User: What chemical problem does a nanobody face on small ribosomal subunit protein uS17 from Candidatus Levybacteria? Here are the sequences, numbered sequentially rather than by an antibody scheme.

Target: MDRREFWKMKKIFEGTVTSVKMQKTVVIEIVRKSPHPLYGKLLRRSKKVKADTGDLQLNVGDKVKILETRPISKEKHFRVIEVIK

Starting nanobody: EVQLVESGGGLVQAGGSLRLSCAASGFTDDYYIMYWYRQAPGKEREWVAAIPASGSTNYADSVKGRFTISRDNSKNTVYLQMNSLKPEDTAVYYCNVTLVSADRGYTSYWGQGTQVTVSS

A model of the two together, with the target as the first chain:
Amino acid sequence: MDRREFWKMKKIFEGTVTSVKMQKTVVIEIVRKSPHPLYGKLLRRSKKVKADTGDLQLNVGDKVKILETRPISKEKHFRVIEVIK
Amino acid sequence: EVQLVESGGGLVQAGGSLRLSCAASGFTDDYYIMYWYRQAPGKEREWVAAIPASGSTNYADSVKGRFTISRDNSKNTVYLQMNSLKPEDTAVYYCNVTLVSADRGYTSYWGQGTQVTVSS
């Protein structure tokens, strides 16, 4: 799915916590699968981002929703809004 | 204006139960997390439980299995069911809502608190 309006409107992502080493910050892996435009098979892509947790308690392996926000720092543009488990 | 009103506190014997309520109003944000915190005399305020607007619950280890956070979406009210209460649960319990927005990130509001006293 690569429609223009979808990408411009998306501020919320789902991902998995891969690191909790930093205080009030976790590393989230976001995985996207999309059909190859010519051959139809699924391509897997991933990206790691840092997200502010506030006071939520998270562990490696937890699934979360994150919201893209105005940057807190050069590396931190996301905040956790939900723990899916 | 965001307002949070806690109720349901009181005196209870050890092993007993209480249900706290937090009526929230004054915000229309799609993304927020509601929390319960508590503060015993002479101690720092500590996190107890969390419930995001549409998500799963999260608990401090000290209350897991004894406390249950829940939400009535129609009334924008959050509850804390506290079972098997112990004297160490004695504290002022505070409701918190943390709004999440693209422009401001996290913004927190606090209630006035409700006293819970557990006697042995």

Expert: The site mixes greasy side chains (L56, L67, I81, V83) with acidic ones (D55, E82) and exposed backbone. A binder must cover the former without stranding polar groups that give up water. Nothing here is measured in a lab: the structures are computed, and each effect is judged from a predicted interface's score.

User: What does the first round's swap, P52T in the binder's CDR2, do?

Expert: Predicted affinity rises. Proline only rests against target E82, whereas threonine also hydrogen bonds to it, and binder S54 adds a backbone hydrogen bond there. A hydroxyl plausibly suits that carboxylate. This becomes the working design.

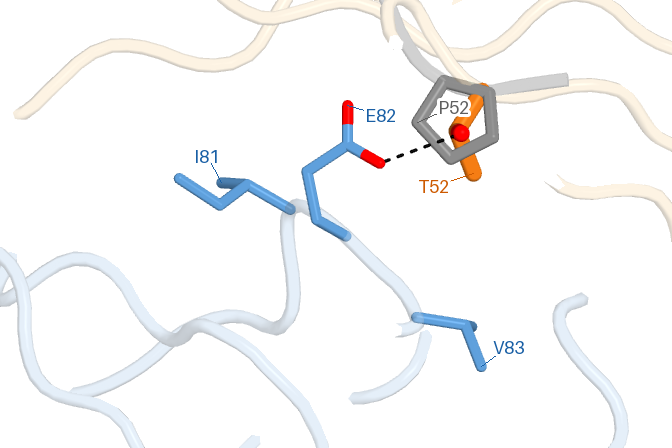
P52T near target I81, E82 and V83, with the old side chain gray, the new one orange and target residues blue. Each close-up shows one of several predicted models, with close polar atoms joined by dashes; the text goes by what most predictions agree on, which may be fewer bonds.

User: And N58W, also in CDR2?

Expert: Computed binding goes down sharply. Asparagine hydrogen bonds to the backbone of target Q57; with tryptophan, no reliable pose emerges to show why. N58 stays.

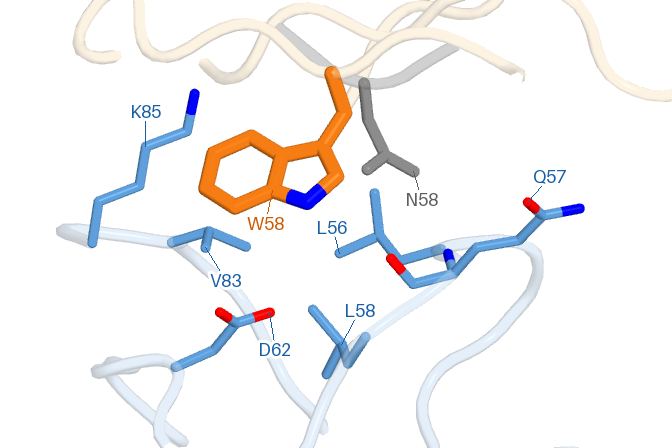
N58W beside target Q57, D62 and V83.

User: What about Y35K in CDR1 together with T52F?

Expert: The pair is predicted to stabilize the complex. Binder position 35 trades contact with target D55 for a hydrogen bond to the G54 backbone. F52 gives up threonine's hydrogen bond but spreads across target L56, I81, E82 and V83, a largely greasy surface. Either swap could be responsible, and both join the working design.

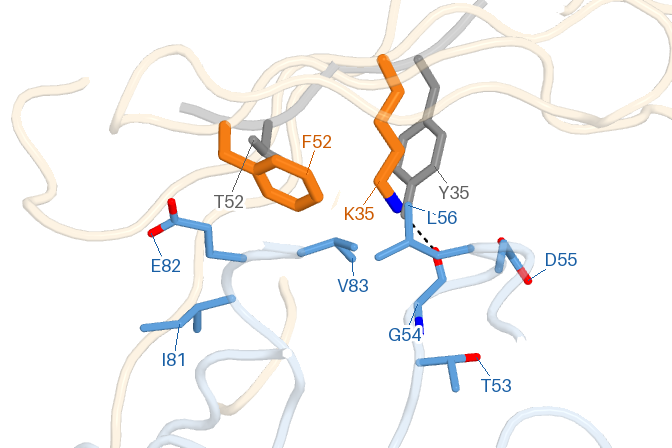
T52F and Y35K near target G54, D55, L56 and V83.

User: Next, F52Y with N58K?

Expert: Predicted affinity is essentially unchanged. The pose shifts: Y52 keeps target L56 and V83 and hydrogen bonds to the Q57 backbone, while K58 reaches N59 and forms a salt bridge with D62. Binder K35 and Y37 lose their hydrogen bonds, perhaps cancelling the gains. Neither swap is kept.

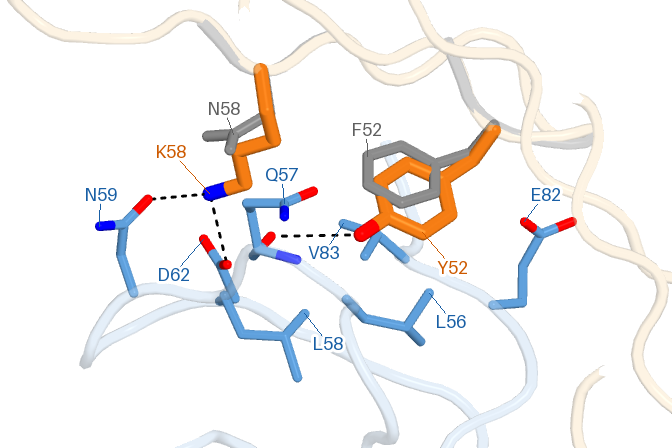
F52Y and N58K near target Q57, N59 and D62, with the old binder overlaid on the new pose.

User: How does S101D in CDR3 fare?

Expert: It is far inferior by the score, so serine remains. Both residues merely graze target L67 and T69, and binder K35 loses its bond to G54. These contacts hardly explain so large a drop.

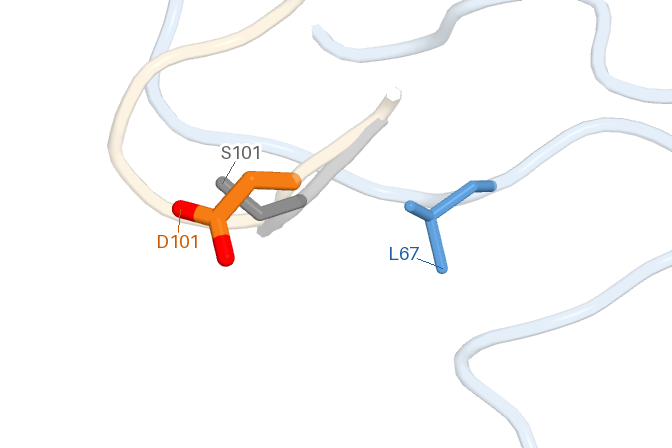
S101D beside target L67.

User: Suppose F52L is paired with Y106Q in CDR3?

Expert: Predicted affinity falls steeply, and no dependable pose remains. Besides the F52 ring, this removes a tyrosine that lies against target D52, T53, G54 and R79 and hydrogen bonds to the D52 and V80 backbones. This round cannot apportion blame, and both swaps are dropped.

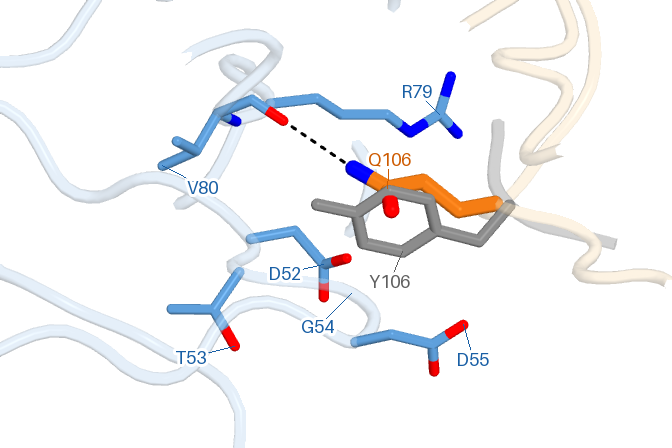
Y106Q near target D52, G54, R79 and V80.

User: What happens with V100Y in CDR3?

Expert: Computed binding goes down. Valine touches target I81, and tyrosine adds L67, but the pose moves. Binder Y31 loses L67, K35 loses G54, and A102 loses its backbone pairing with R70. Valine stays.

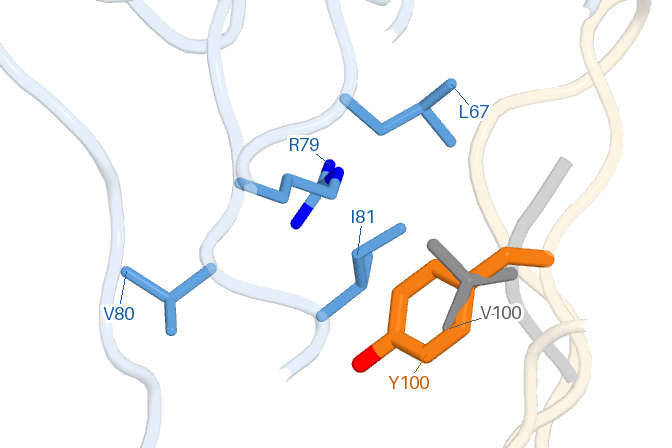
V100Y near target L67 and I81, with the old binder overlaid on the new pose.

User: And V100F?

Expert: This is predicted to destabilize the complex and is set aside. Phenylalanine also reaches target L67 and I81, and the same Y31 and K35 contacts vanish, along with binder Y106's bond to D52. Ring bulk, rather than the hydroxyl, seems to be the trouble.

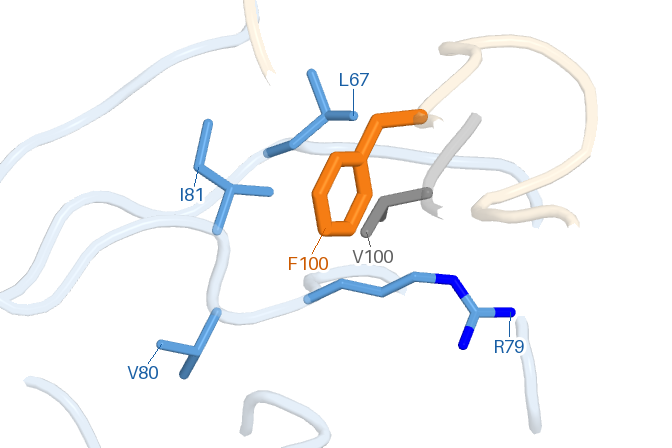
V100F near target L67 and I81.

User: What does N58W do in the current working design?

Expert: Predicted affinity rises. Asparagine now only skims the target, whereas tryptophan hydrogen bonds to the Q57 backbone and covers D62, V83 and K85. This swap lost heavily before K35 and F52 arrived, so its value evidently depends on its surroundings. W58 is carried forward.

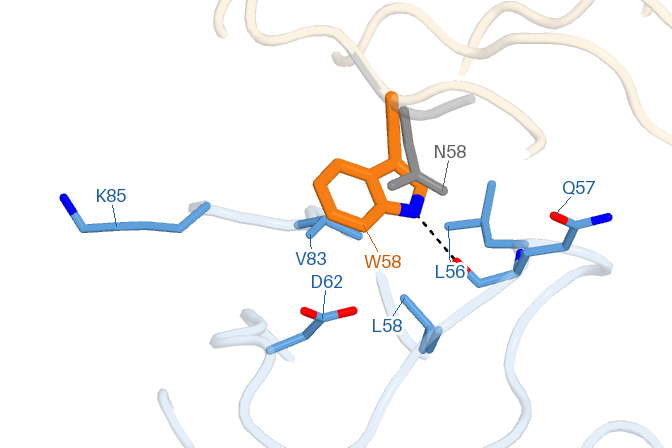
N58W among target Q57, D62, V83 and K85.

User: How about A102D and D103L in CDR3?

Expert: Computed binding holds about level. Binder position 102 exchanges its backbone pairing with target R70 for contact with K10, and position 103 goes from brushing R70 to no lasting contact. This loop tip appears tolerant, but neither swap is adopted.

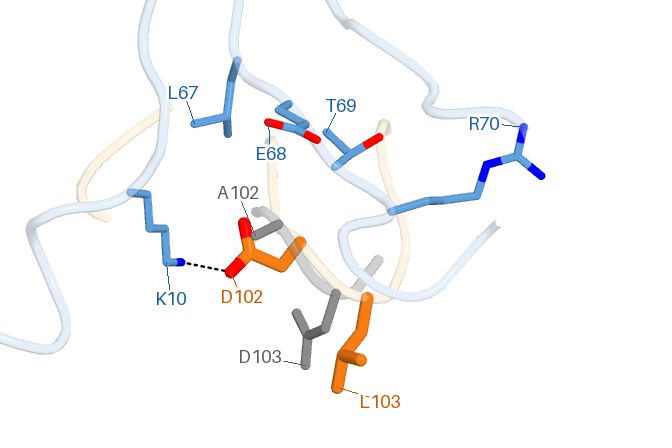
A102D and D103L near target K10 and R70.

User: And W58F?

Expert: By the score, it is greatly inferior. Phenylalanine touches target L56, Q57, L58 and V83, but loses D62 and K85 and lacks the ring NH to bond with Q57. Binder D61 also loses its bond to Q57. Aromaticity alone seems insufficient, and tryptophan stays.

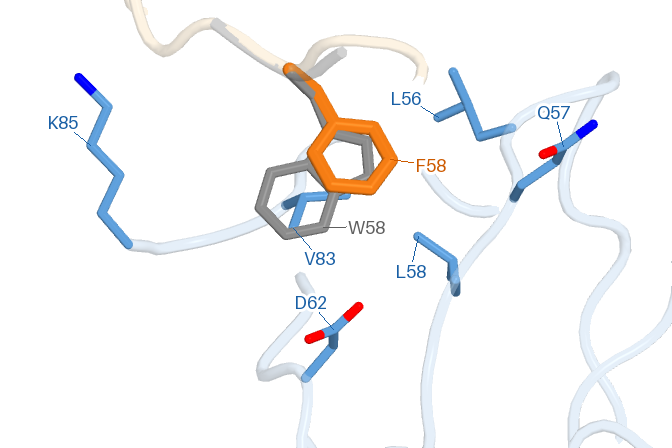
W58F near target L56, Q57, L58 and V83.

User: What comes of V100G?

Expert: A large fall in predicted affinity rules it out. Valine now sits against target L67, R79 and I81, which glycine can scarcely reach, and binder Y106 loses its bond to the V80 backbone. Together with the ring swaps, this suggests a space suited to a compact hydrophobic group.

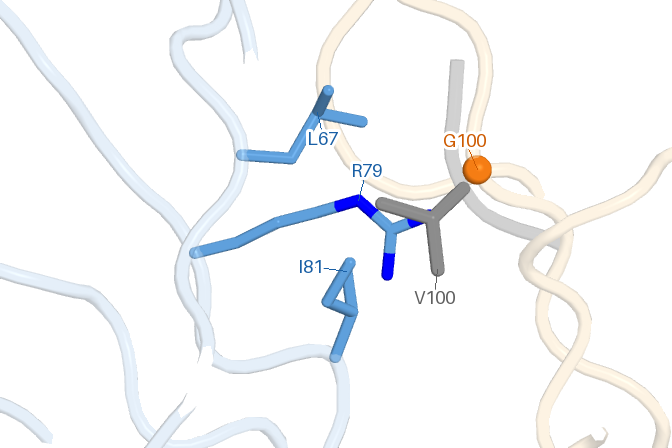
V100G near target L67, R79 and I81.

User: Now F52Y with G105T in CDR3?

Expert: They are predicted to destabilize the complex severely and are discarded. No trustworthy pose results. Binder G105 only skirts target T69 and R79, though threonine might strain the loop. Y52 was tolerated alongside K58, but that does not clear it beside W58.

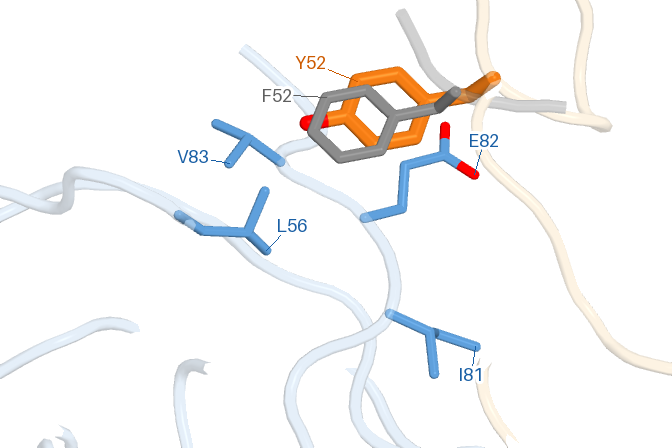
F52Y near target L56, I81, E82 and V83.

User: What about I33E in CDR1 plus F52N?

Expert: Computed binding drops a long way, with no credible pose. Both original residues touch target I81, so polar replacements probably suit that greasy patch poorly, though their effects cannot be separated. I33 and F52 remain.

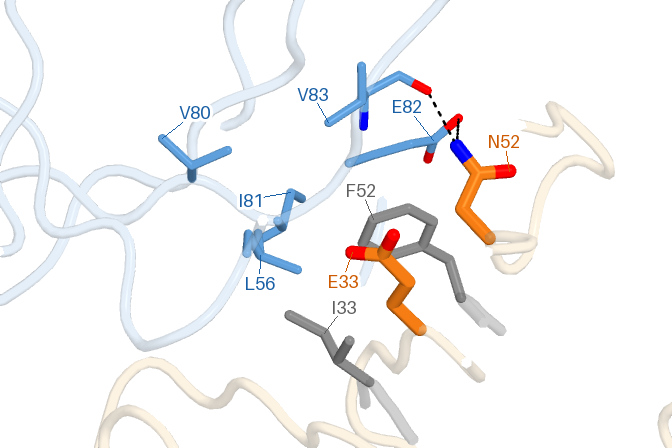
F52N and I33E near target L56, I81 and V83.

User: And W58L with S101N?

Expert: The pair is inferior by the score and is not kept. Leucine contacts target L56, L58 and V83 but cannot make tryptophan's hydrogen bond, and binder K35 loses G54. N101, like serine, hardly meets the target, yet S101D shows that this position may still matter.

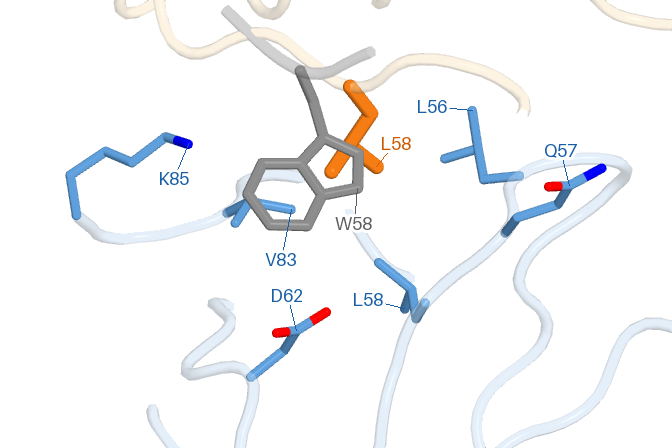
W58L near target L56, L58 and V83.

User: What does Y31D in CDR1 do?

Expert: Predicted affinity hardly moves. Tyrosine's packing against target I12, L67 and I81 gives way to a salt bridge with K10, apparently an even exchange. The working design keeps tyrosine.

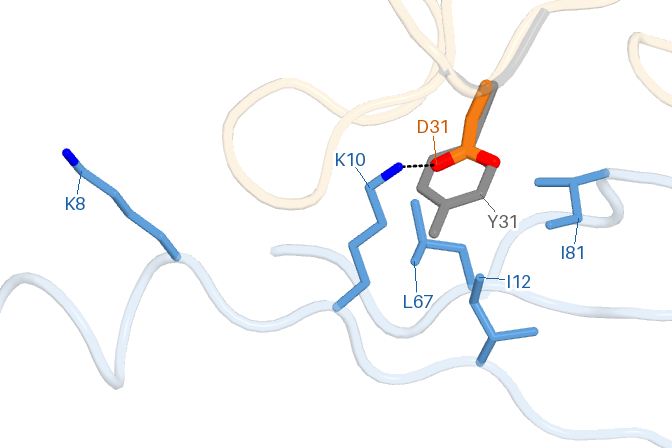
Y31D near target K10, I12, L67 and I81.

User: And W58R?

Expert: Computed binding goes down markedly. Arginine forms a salt bridge with target D62 and touches L58 and V83, but the Q57 backbone bond and K85 contact disappear, as does binder K35's bond to G54. Charge pairing apparently cannot replace the indole, so W58 stays.

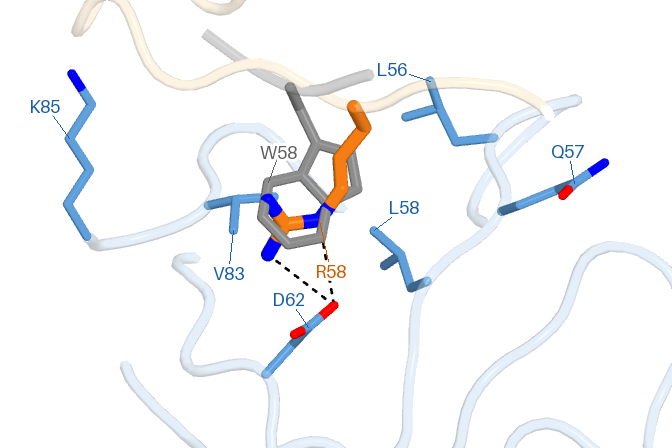
W58R near target L58, D62 and V83.

User: What about F52L alone?

Expert: Predicted affinity falls heavily, and phenylalanine is retained. Its coverage of target L56, I81, E82 and V83 gives way to no convincing pose, so hydrophobicity alone seems insufficient here. This swap could also account for the earlier loss with Y106Q, leaving that swap's own effect unknown.

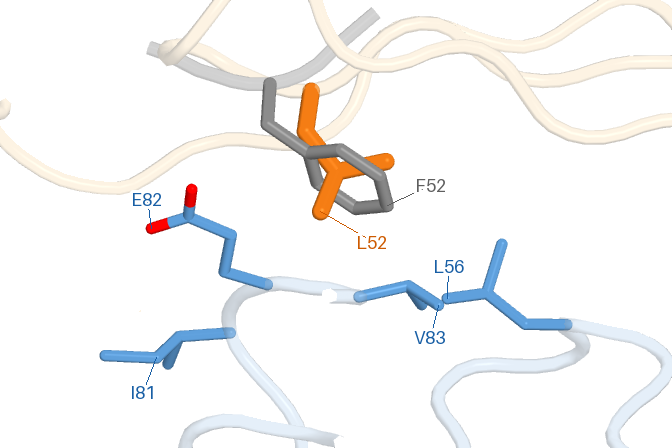
F52L near target L56, I81, E82 and V83.

User: Which design is best overall?

Expert: The one with Y35K, P52F (by way of threonine) and N58W. It is far superior to the start by the score, although its predicted interface is only moderately confident.

Final nanobody: EVQLVESGGGLVQAGGSLRLSCAASGFTDDYYIMKWYRQAPGKEREWVAAIFASGSTWYADSVKGRFTISRDNSKNTVYLQMNSLKPEDTAVYYCNVTLVSADRGYTSYWGQGTQVTVSS

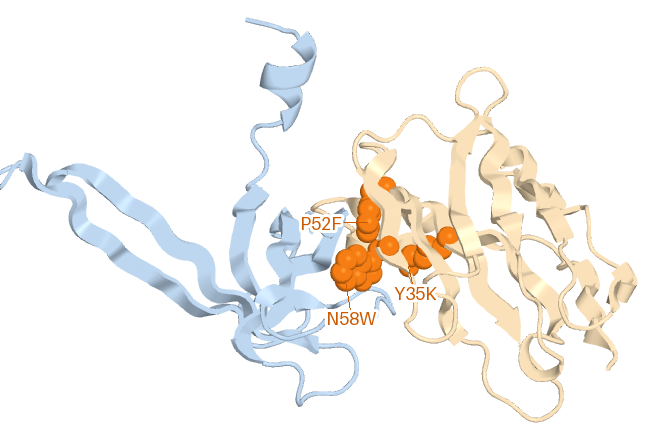
The final complex, with the target pale blue, the binder pale orange and side chains that differ from the start as orange spheres.

User: So what does this target want from a binder?

Expert: The predictions favor phenylalanine at binder position 52, over target L56, I81 and V83. With F52 and K35 present, they favor tryptophan at 58, combining broad coverage with a hydrogen bond to the Q57 backbone. Position 100 does best with compact valine against L67 and I81.

Around these, binder K35 and Y106 bond to target backbone, Y37 to D55, and S54 and S56 to E82, though none is tested alone. Positions 31, 102 and 103 appear more forgiving.

The predictions argue against rings or glycine at 100, aspartate at 101, leucine at 52, and phenylalanine or arginine in place of W58. New salt bridges at best break even, and a swap's predicted value can reverse when nearby residues change.